Side-chain replacements in a minibinder against a PD(D/E)XK endonuclease domain

The target is a PD(D/E)XK endonuclease domain-containing protein from Alphaproteobacteria.

Target sequence: MTEERREVSAARSNAGNTHIAGEMFVAAELAKRGYSVSLTMGNAKAVDLFAERNGNAICIQVKAIAHKRNVGWPLPFNKAKIIDKVLYVCVILNEVGEAPTYYVLPPHEVRERGRWYTNRAILDIGRLRGSGFEGAWHLIDAALRQAD

Starting minibinder: SKPNNGTLAIHFLPKDNILTIRALEIGSGKPPKIYKIPIKGISDAEAKKSAEKTAEEIYEKYKDKFGLTLAHKNYIRLLTLYILLEVKN

Structure prediction before any mutation:
């Protein structure tokens, strides 16, 4: 492991930095795809982003992990805390210089595919591989049409 | 859906050759604070300066009430810059 790789690893290992980076990448993807984007900030925020087009909006919750070798994204252990009427975008940041991997899921898929234990829960990367949710940005348009 | 009270929402709207950024204190009844950055003809250097200025203004105005950190300021700056550079091309 070179000094450069150790520095990149350390910079990406902080959970707060990982979450913020995931939000930034998702916000940029939304902007690139022609949505207007709202960020939320503050100690009482409920969702991370809004995607808006033609007067309609959909709330987006971001989950981010740093590496493909991670098992998956931590979830709240209580399924009831999975937010209805939002879309989840699960992000793998990957290595510096490599594009992130994105999975776009409705909340019922997060609940169904999650592994739920007594005091923790996780959404395994392996439960999303081959699922059709990778890069499924079209689900945002579908959700916006349903919002009217 | 609506964020909780005590939440700051920052909306980025690139339209009509202007990036309009609206900072709204959710649930406050206050009108949004509006920042506008011209897109047409903006150089990369101008985009960087405008993103820095806008992020600084938002950060200074709202940091104490909403507990914003420098990471939040950089998030606003980088997203503003990204949008300006993406849209101007």
């Amino acid at each position: 492991m070179t000094e450069e790789r150790r520095e990149v690893s350390a910079a990406r290992s902080n959970a707060g930095n990982t979450h913020i980076a995931g939000e930034m990448f998702v916000a940029a993807e939304l902007a690139k795809r022609g949505y207007s984007v709202s960020l939320t900030m503050g100690n009482a925020k409920a969702v991370d982003l809004f995607a808006e087009r033609n007067g309609n909006a959909i709330c987006i919750q971001v989950k981010a992990i740093a590496h493909k070798r991670n098992v998956g994204w931590p979830l709240p252990f209580n399924k009831a805390k999975i937010i209805d009427k939002v879309l989840y975008v699960c992000v793998i940041l990957n290595e510096v210089g490599e594009a992130p991997t994105y999975y776009v899921l409705p909340p019922h898929e997060v609940r169904e595919r999650g592994r739920w234990y007594t005091n923790r829960a996780i959404l395994d990367i392996g439960r999303l591989r081959g699922s059709g949710f990778e890069g499924a940005w079209h689900l945002i348009d579908a959700a916006l049409r349903q919002a009217d | 859906s609506k964020p909780n009270n005590g939440t700051l929402a920052i909306h980025f709207l690139p339209k009509d050759n202007i990036l309009t950024i609206r900072a709204l204190e959710i649930g406050s009844g206050k009108p949004p604070k509006i920042y506008k950055i011209p897109i047409k003809g903006i150089s990369d250097a101008e985009a960087k300066k405008s993103a820095e200025k806008t992020a600084e203004e938002i950060y200074e105005k709202y940091k104490d009430k909403f507990g914003l950190t420098l990471a939040h300021k950089n998030y606003i700056r980088l997203l503003t810059l990204y949008i300006l550079l993406e849209v101007k091309n």

All structures and effects on binding here are computed predictions, and none has been measured.

The first step is Leu24Lys/Tyr75Arg, and this variant is predicted to bind far less avidly than the starting design. Binder position 24, on the second strand, has no steady target contact either way. Tyr75, on the binder's second helix, lies against the target's Ile20, Glu23, Met24 and Leu39 and hydrogen-bonds to Glu23. Arginine forms a salt bridge with Glu23 but gives up that packing. This is a plausible cost, though the lysine may contribute.

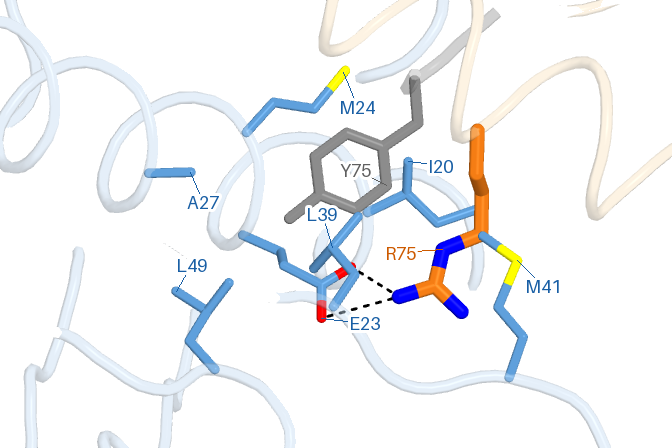
Tyr75Arg near the target's Ile20, Glu23, Met24 and Leu39, with the old side chain gray, the new one orange and target residues blue. Throughout, dashed lines are the polar contacts of just the one model drawn; the description keeps to bonds found in a majority of the models.

Next comes His11Phe/Leu79Ala, which seems to hurt predicted binding. On the binder's first strand, His11 hydrogen-bonds to the target's Ser36, whereas phenylalanine rests on Val37, Ser38 and Phe50. On the second helix, Leu79 sits against the target's Ala27 and Leu39, while alanine only grazes Met24 and Leu39. Shortening the leucine may leave a gap, but the two effects cannot be separated.

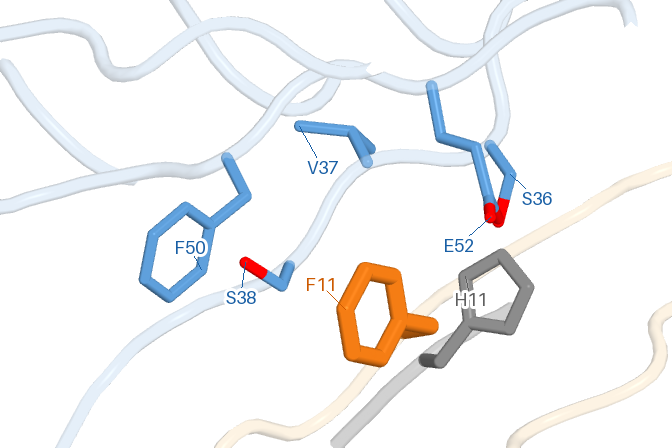
His11Phe beside the target's Ser36, Val37, Ser38 and Phe50.

Relative to the starting design, Tyr75Lys weakens the modelled association. Lysine pairs with the target's Glu23 and still touches Ile20, but loses Met24 and Leu39. In these surroundings, a salt bridge apparently does not repay the loss of the ring's broad contact.

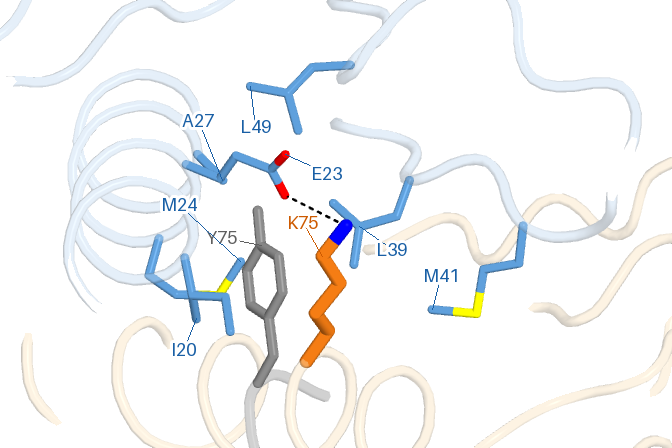
Tyr75Lys among the target's Ile20, Glu23, Met24 and Leu39.

For Pro14Val/Tyr75Arg, the forecast is much poorer binding. Binder Pro14, on the first strand, has no steady target contact, and valine just brushes the target's Ala31. Arg75 pairs with Glu23 and touches Ile20, but also approaches the target's Lys45, a like charge. Both large losses so far share Arg75, suggesting that it fits poorly with the neighbours it has here.

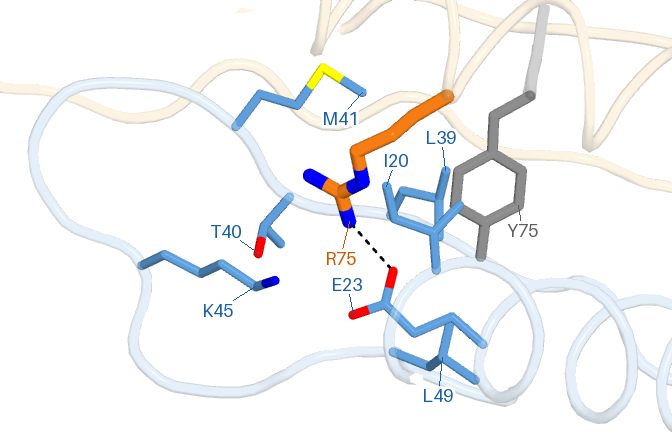
Tyr75Arg with the target's Ile20, Glu23 and Lys45.

The Phe12Asp variant is likely to bind far less avidly than the starting design. Binder Phe12 pairs its backbone with the target's Val37, joining strand to strand, and lays its ring on Leu39. With aspartate, no reliable bound arrangement emerges. A short, charged side chain is presumably a poor substitute against a hydrophobic surface.

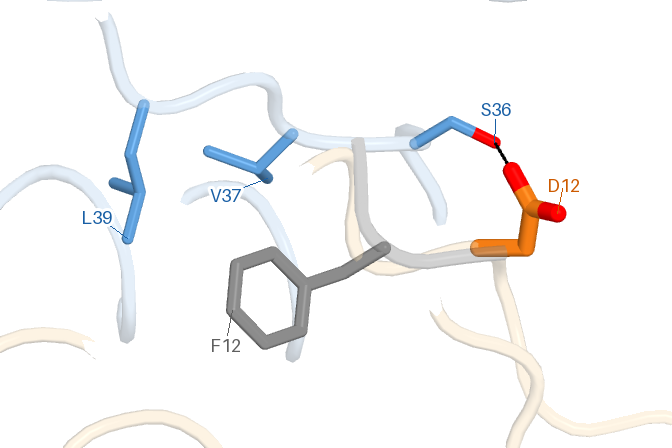
Phe12Asp near the target's Ser36, Val37 and Leu39.

Ile83Val appears to hurt binding in the prediction. Both side chains, on the binder's second helix, touch the target's Ala31, so the contacts do not explain the decline. Valine, one carbon smaller, may fill the space less well.

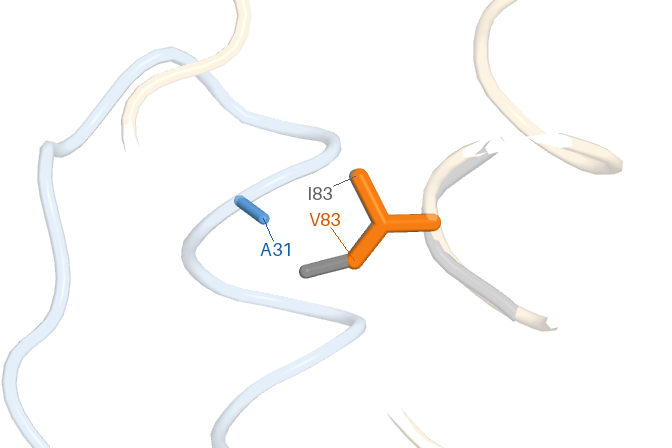
Ile83Val beside the target's Ala31, with the old binder laid onto the new pose.

Leu8Val/Leu79Asn greatly weakens the computed association compared with the starting design. Binder Leu8 makes a backbone hydrogen bond to the target's Met41 and packs against it, while Leu79 covers Ala27 and Leu39. The variant cannot be placed on the target with confidence. A polar amide on that nonpolar patch is a likely culprit, although the shorter valine could also matter.

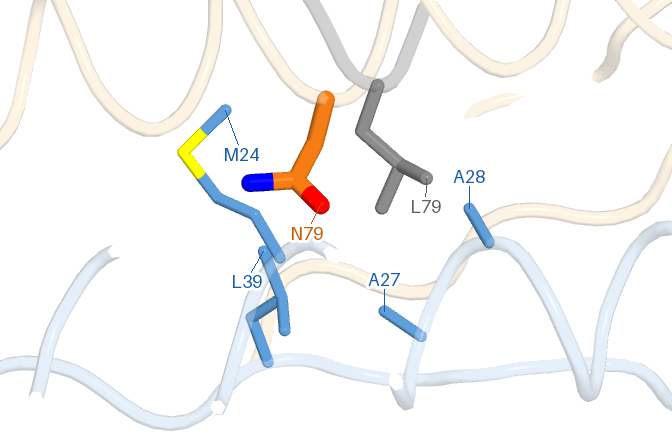
Leu79Asn facing the target's Met24, Ala27, Ala28 and Leu39.

With Thr69Ser, predicted binding is essentially unaffected. Neither residue, in a binder loop, makes steady contact with the target, so the lost methyl group probably has little to do there. The starting sequence remains the best design so far.

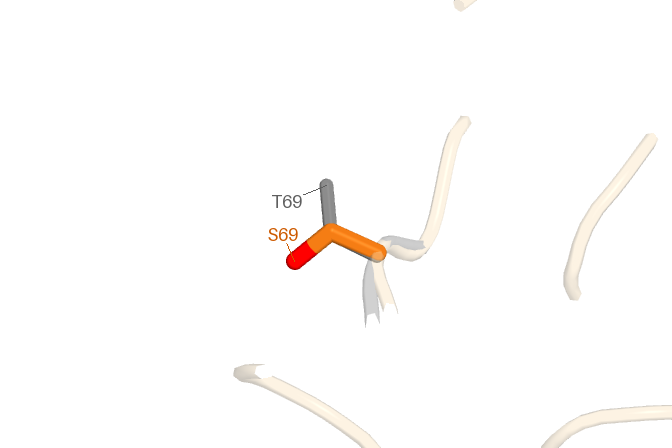
Thr69Ser, with the old binder laid onto the new pose and no target residue close enough to draw.

The Leu8Tyr/His11Phe variant is expected to bind less avidly than the starting design. Tyr8 keeps the leucine's backbone bond and packing with the target's Met41. Phe11 trades the histidine's hydrogen bond to the target's Ser36 for contact with Ser38. Both variants containing Phe11 have fared worse, perhaps because these serines suit a polar neighbour, but neither isolates it.

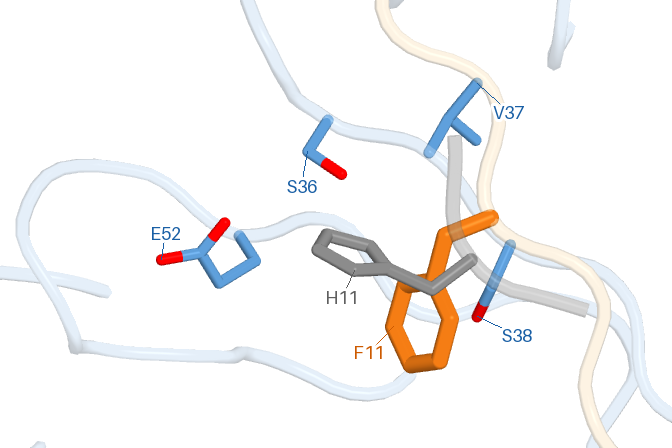
His11Phe near the target's Ser36, Val37, Ser38 and Glu52.

Leu68Arg/Leu79Asp looks very damaging to predicted binding. Leu68, in a binder loop, normally rests on the target's Met41, and Leu79 on Ala27 and Leu39. The variant yields no trustworthy complex. Each replacement puts a charge at a hydrophobic contact, where shedding water is costly, and either could be responsible.

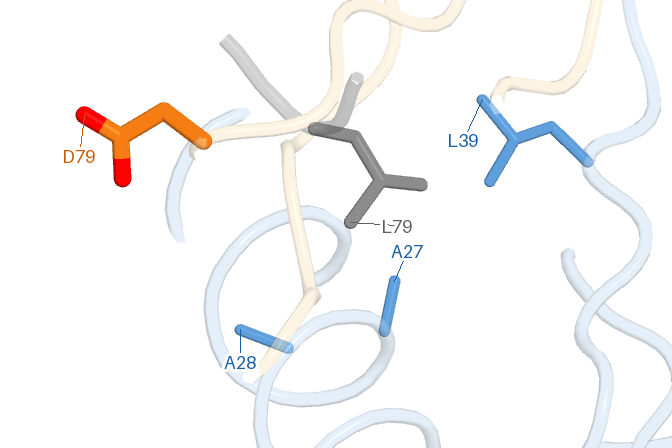
Leu79Asp near the target's Ala27, Ala28 and Leu39, with the variant laid onto the earlier design's pose.

Against the starting design, Ile10Phe weakens the predicted association. This first-strand residue keeps its backbone bond to the target's Leu39 and its packing on Met41, and the ring adds contact with Leu39. However, binder Leu68 loses Met41 and binder Leu79 loses Leu39. The larger side chain seems to crowd its own neighbours off the target.

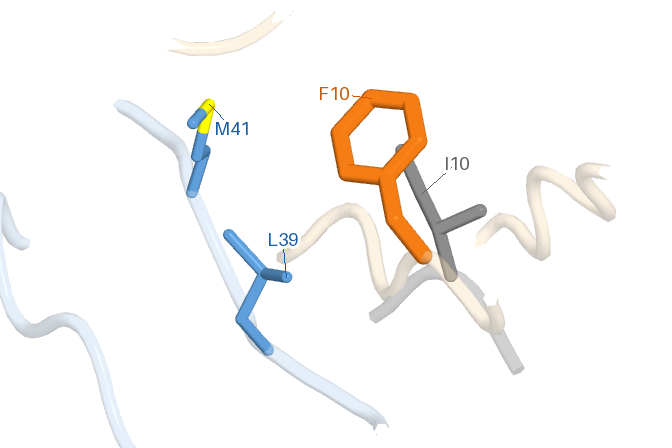
Ile10Phe against the target's Leu39 and Met41.

The net result of Pro3Glu is no real change in predicted binding. Proline, in the binder's N-terminal loop, has no steady target contact, while glutamate brings a backbone hydrogen bond with the target's Asn43. Such a peripheral bond probably gains little over bonding to water, and the replacement is not kept.

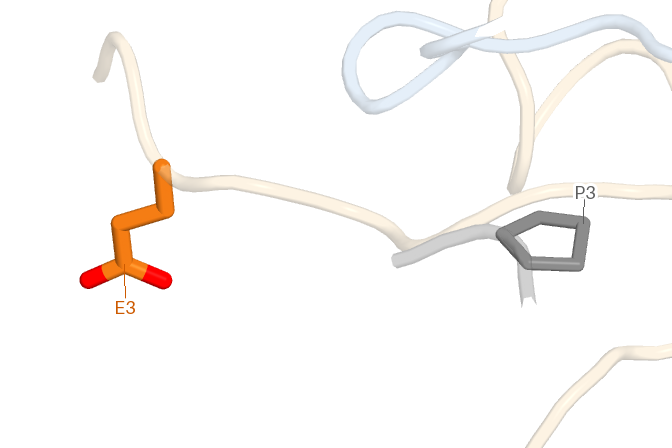
Pro3Glu, with the old binder laid onto the new pose and no target residue near enough to show.

The Tyr75Arg/Leu79Ala variant is predicted to bind far more avidly than the starting design, and becomes the best design so far. Arg75 again pairs with the target's Glu23, but now also packs on Leu39 and hydrogen-bonds to the backbone of Thr40 and Asp48. Ala79 touches the target's Met24 in place of Ala27 and Leu39, and binder Tyr82 shifts from Ala28 to Met24.

Each replacement has appeared earlier in an unfavourable pair, so they probably depend on each other. Positions 75 and 79 are one helical turn apart, and trimming the leucine may give arginine room to reach the target's backbone while covering Leu39. Neither was tested alone, so the credit belongs to the pair.

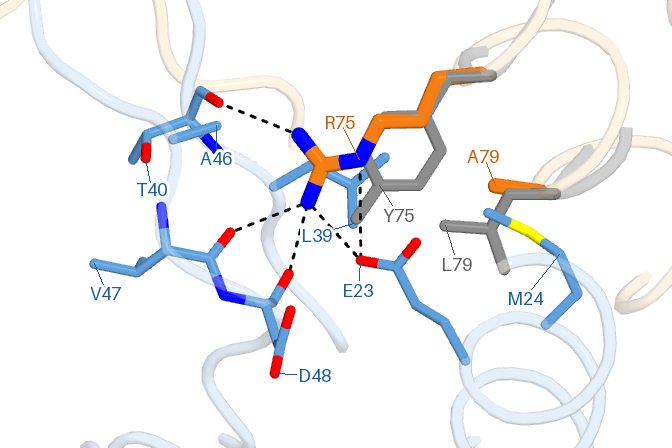
Tyr75Arg/Leu79Ala with the target's Glu23, Met24, Leu39, Thr40 and Asp48, the old binder laid onto the new pose.

Added to that design, Glu56Asp seems not to matter for predicted binding. The residue lies on the binder's first helix, keeps its charge and has no steady target contact in either form. Glutamate stays.

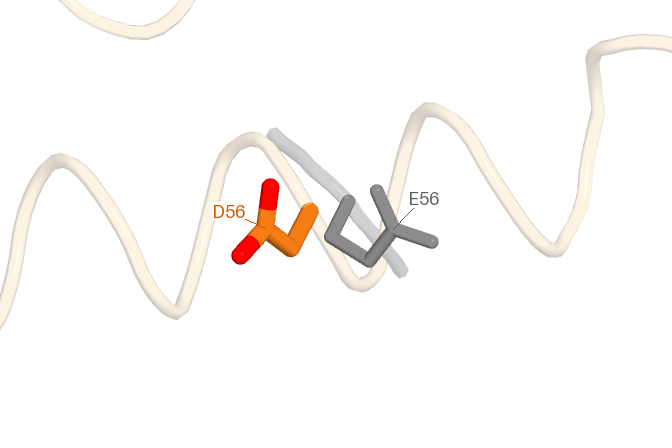
Glu56Asp, with no target residue close enough to draw.

Relative to the best design so far, Pro14Val strengthens the modelled association and is carried forward. Proline already touches the target's Ala31 in this design, and so does valine. Nearby, binder Phe12 gains packing on the target's Val37, and His11 moves onto Ser38, giving up hydrogen bonds to Ser36 and Glu52. Valine suits a strand better than proline and may let this one settle against the target. Its earlier poor showing, alongside Arg75 with Leu79 still present, probably reflects that combination.

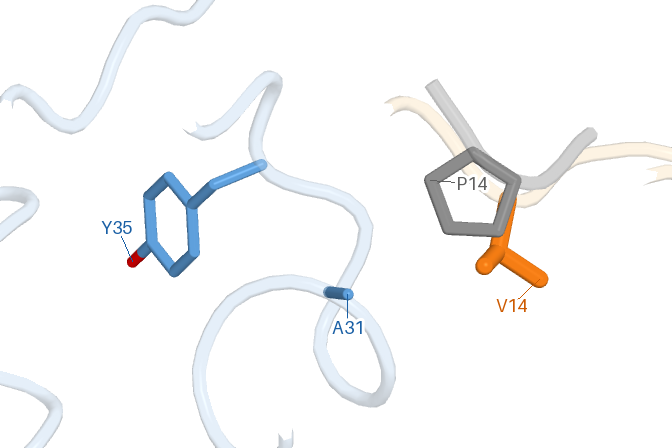
Pro14Val next to the target's Ala31 and Tyr35.

For Ala9Ile, the prediction is binding about equal to that of the best design so far. Alanine, on the binder's first strand, skims the target's Leu39 and Thr40. Isoleucine packs on Thr40, but binder Thr7 loses its own contact there, and His11 returns to Ser36. The gains and losses may simply cancel, and alanine is retained.

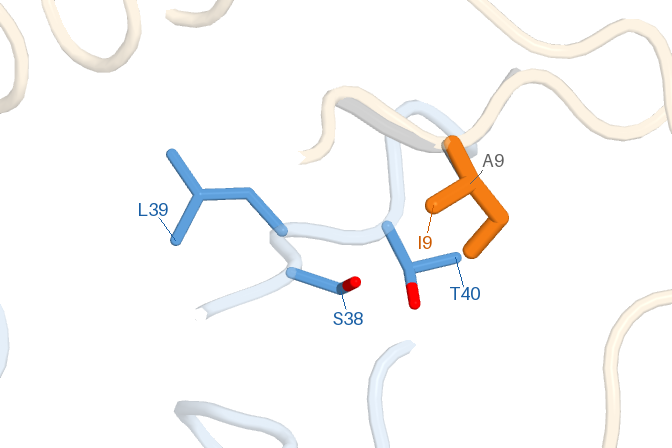
Ala9Ile beside the target's Ser38, Leu39 and Thr40.

The best design overall carries Pro14Val/Tyr75Arg/Leu79Ala. It is predicted to bind far better than the start, with a confidently modelled interface.

Final minibinder: SKPNNGTLAIHFLVKDNILTIRALEIGSGKPPKIYKIPIKGISDAEAKKSAEKTAEEIYEKYKDKFGLTLAHKNRIRLATLYILLEVKN

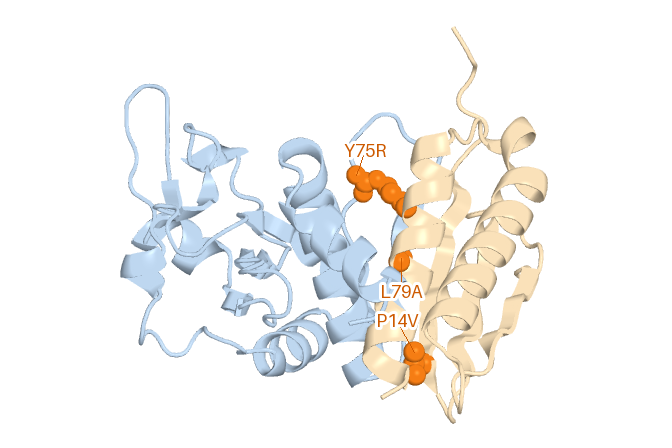
The whole final complex, with the target pale blue, the binder pale orange and side chains that differ from the start as orange spheres.

The predictions favor a binder that pairs one strand with the target's strand and lays a helix across the neighbouring helix. Binder residues 8, 10 and 12 make backbone bonds to the target's Met41, Leu39 and Val37. Their preferred side chains are hydrophobic and closely sized: leucine at 8, isoleucine rather than phenylalanine at 10, and phenylalanine at 12. Histidine remains the choice at 11, though its Ser36 bond is dispensable, and valine is favored at 14. Binder Leu68, His72 and Ile76 help enclose the target's Met41.

On the binder's second helix, the favored combination is arginine at 75, paired with the target's Glu23, and a small alanine at 79. The salt bridge persists in the final model, while the arginine's backbone bonds are less consistent. Binder Leu78 and Tyr82 cover the target's Met24, and isoleucine does better than valine at 83, against Ala31. Binder Asp44, Arg77 and Glu86 form salt bridges with the target's Arg5, Glu7 and Lys32, respectively, though none was tested.

The predictions argue against charge at 12, against a basic residue at 75 while Leu79 remains and, less directly, against polar or charged residues at 68 and 79. The replacements tried at 3, 9, 56 and 69 offer little either way.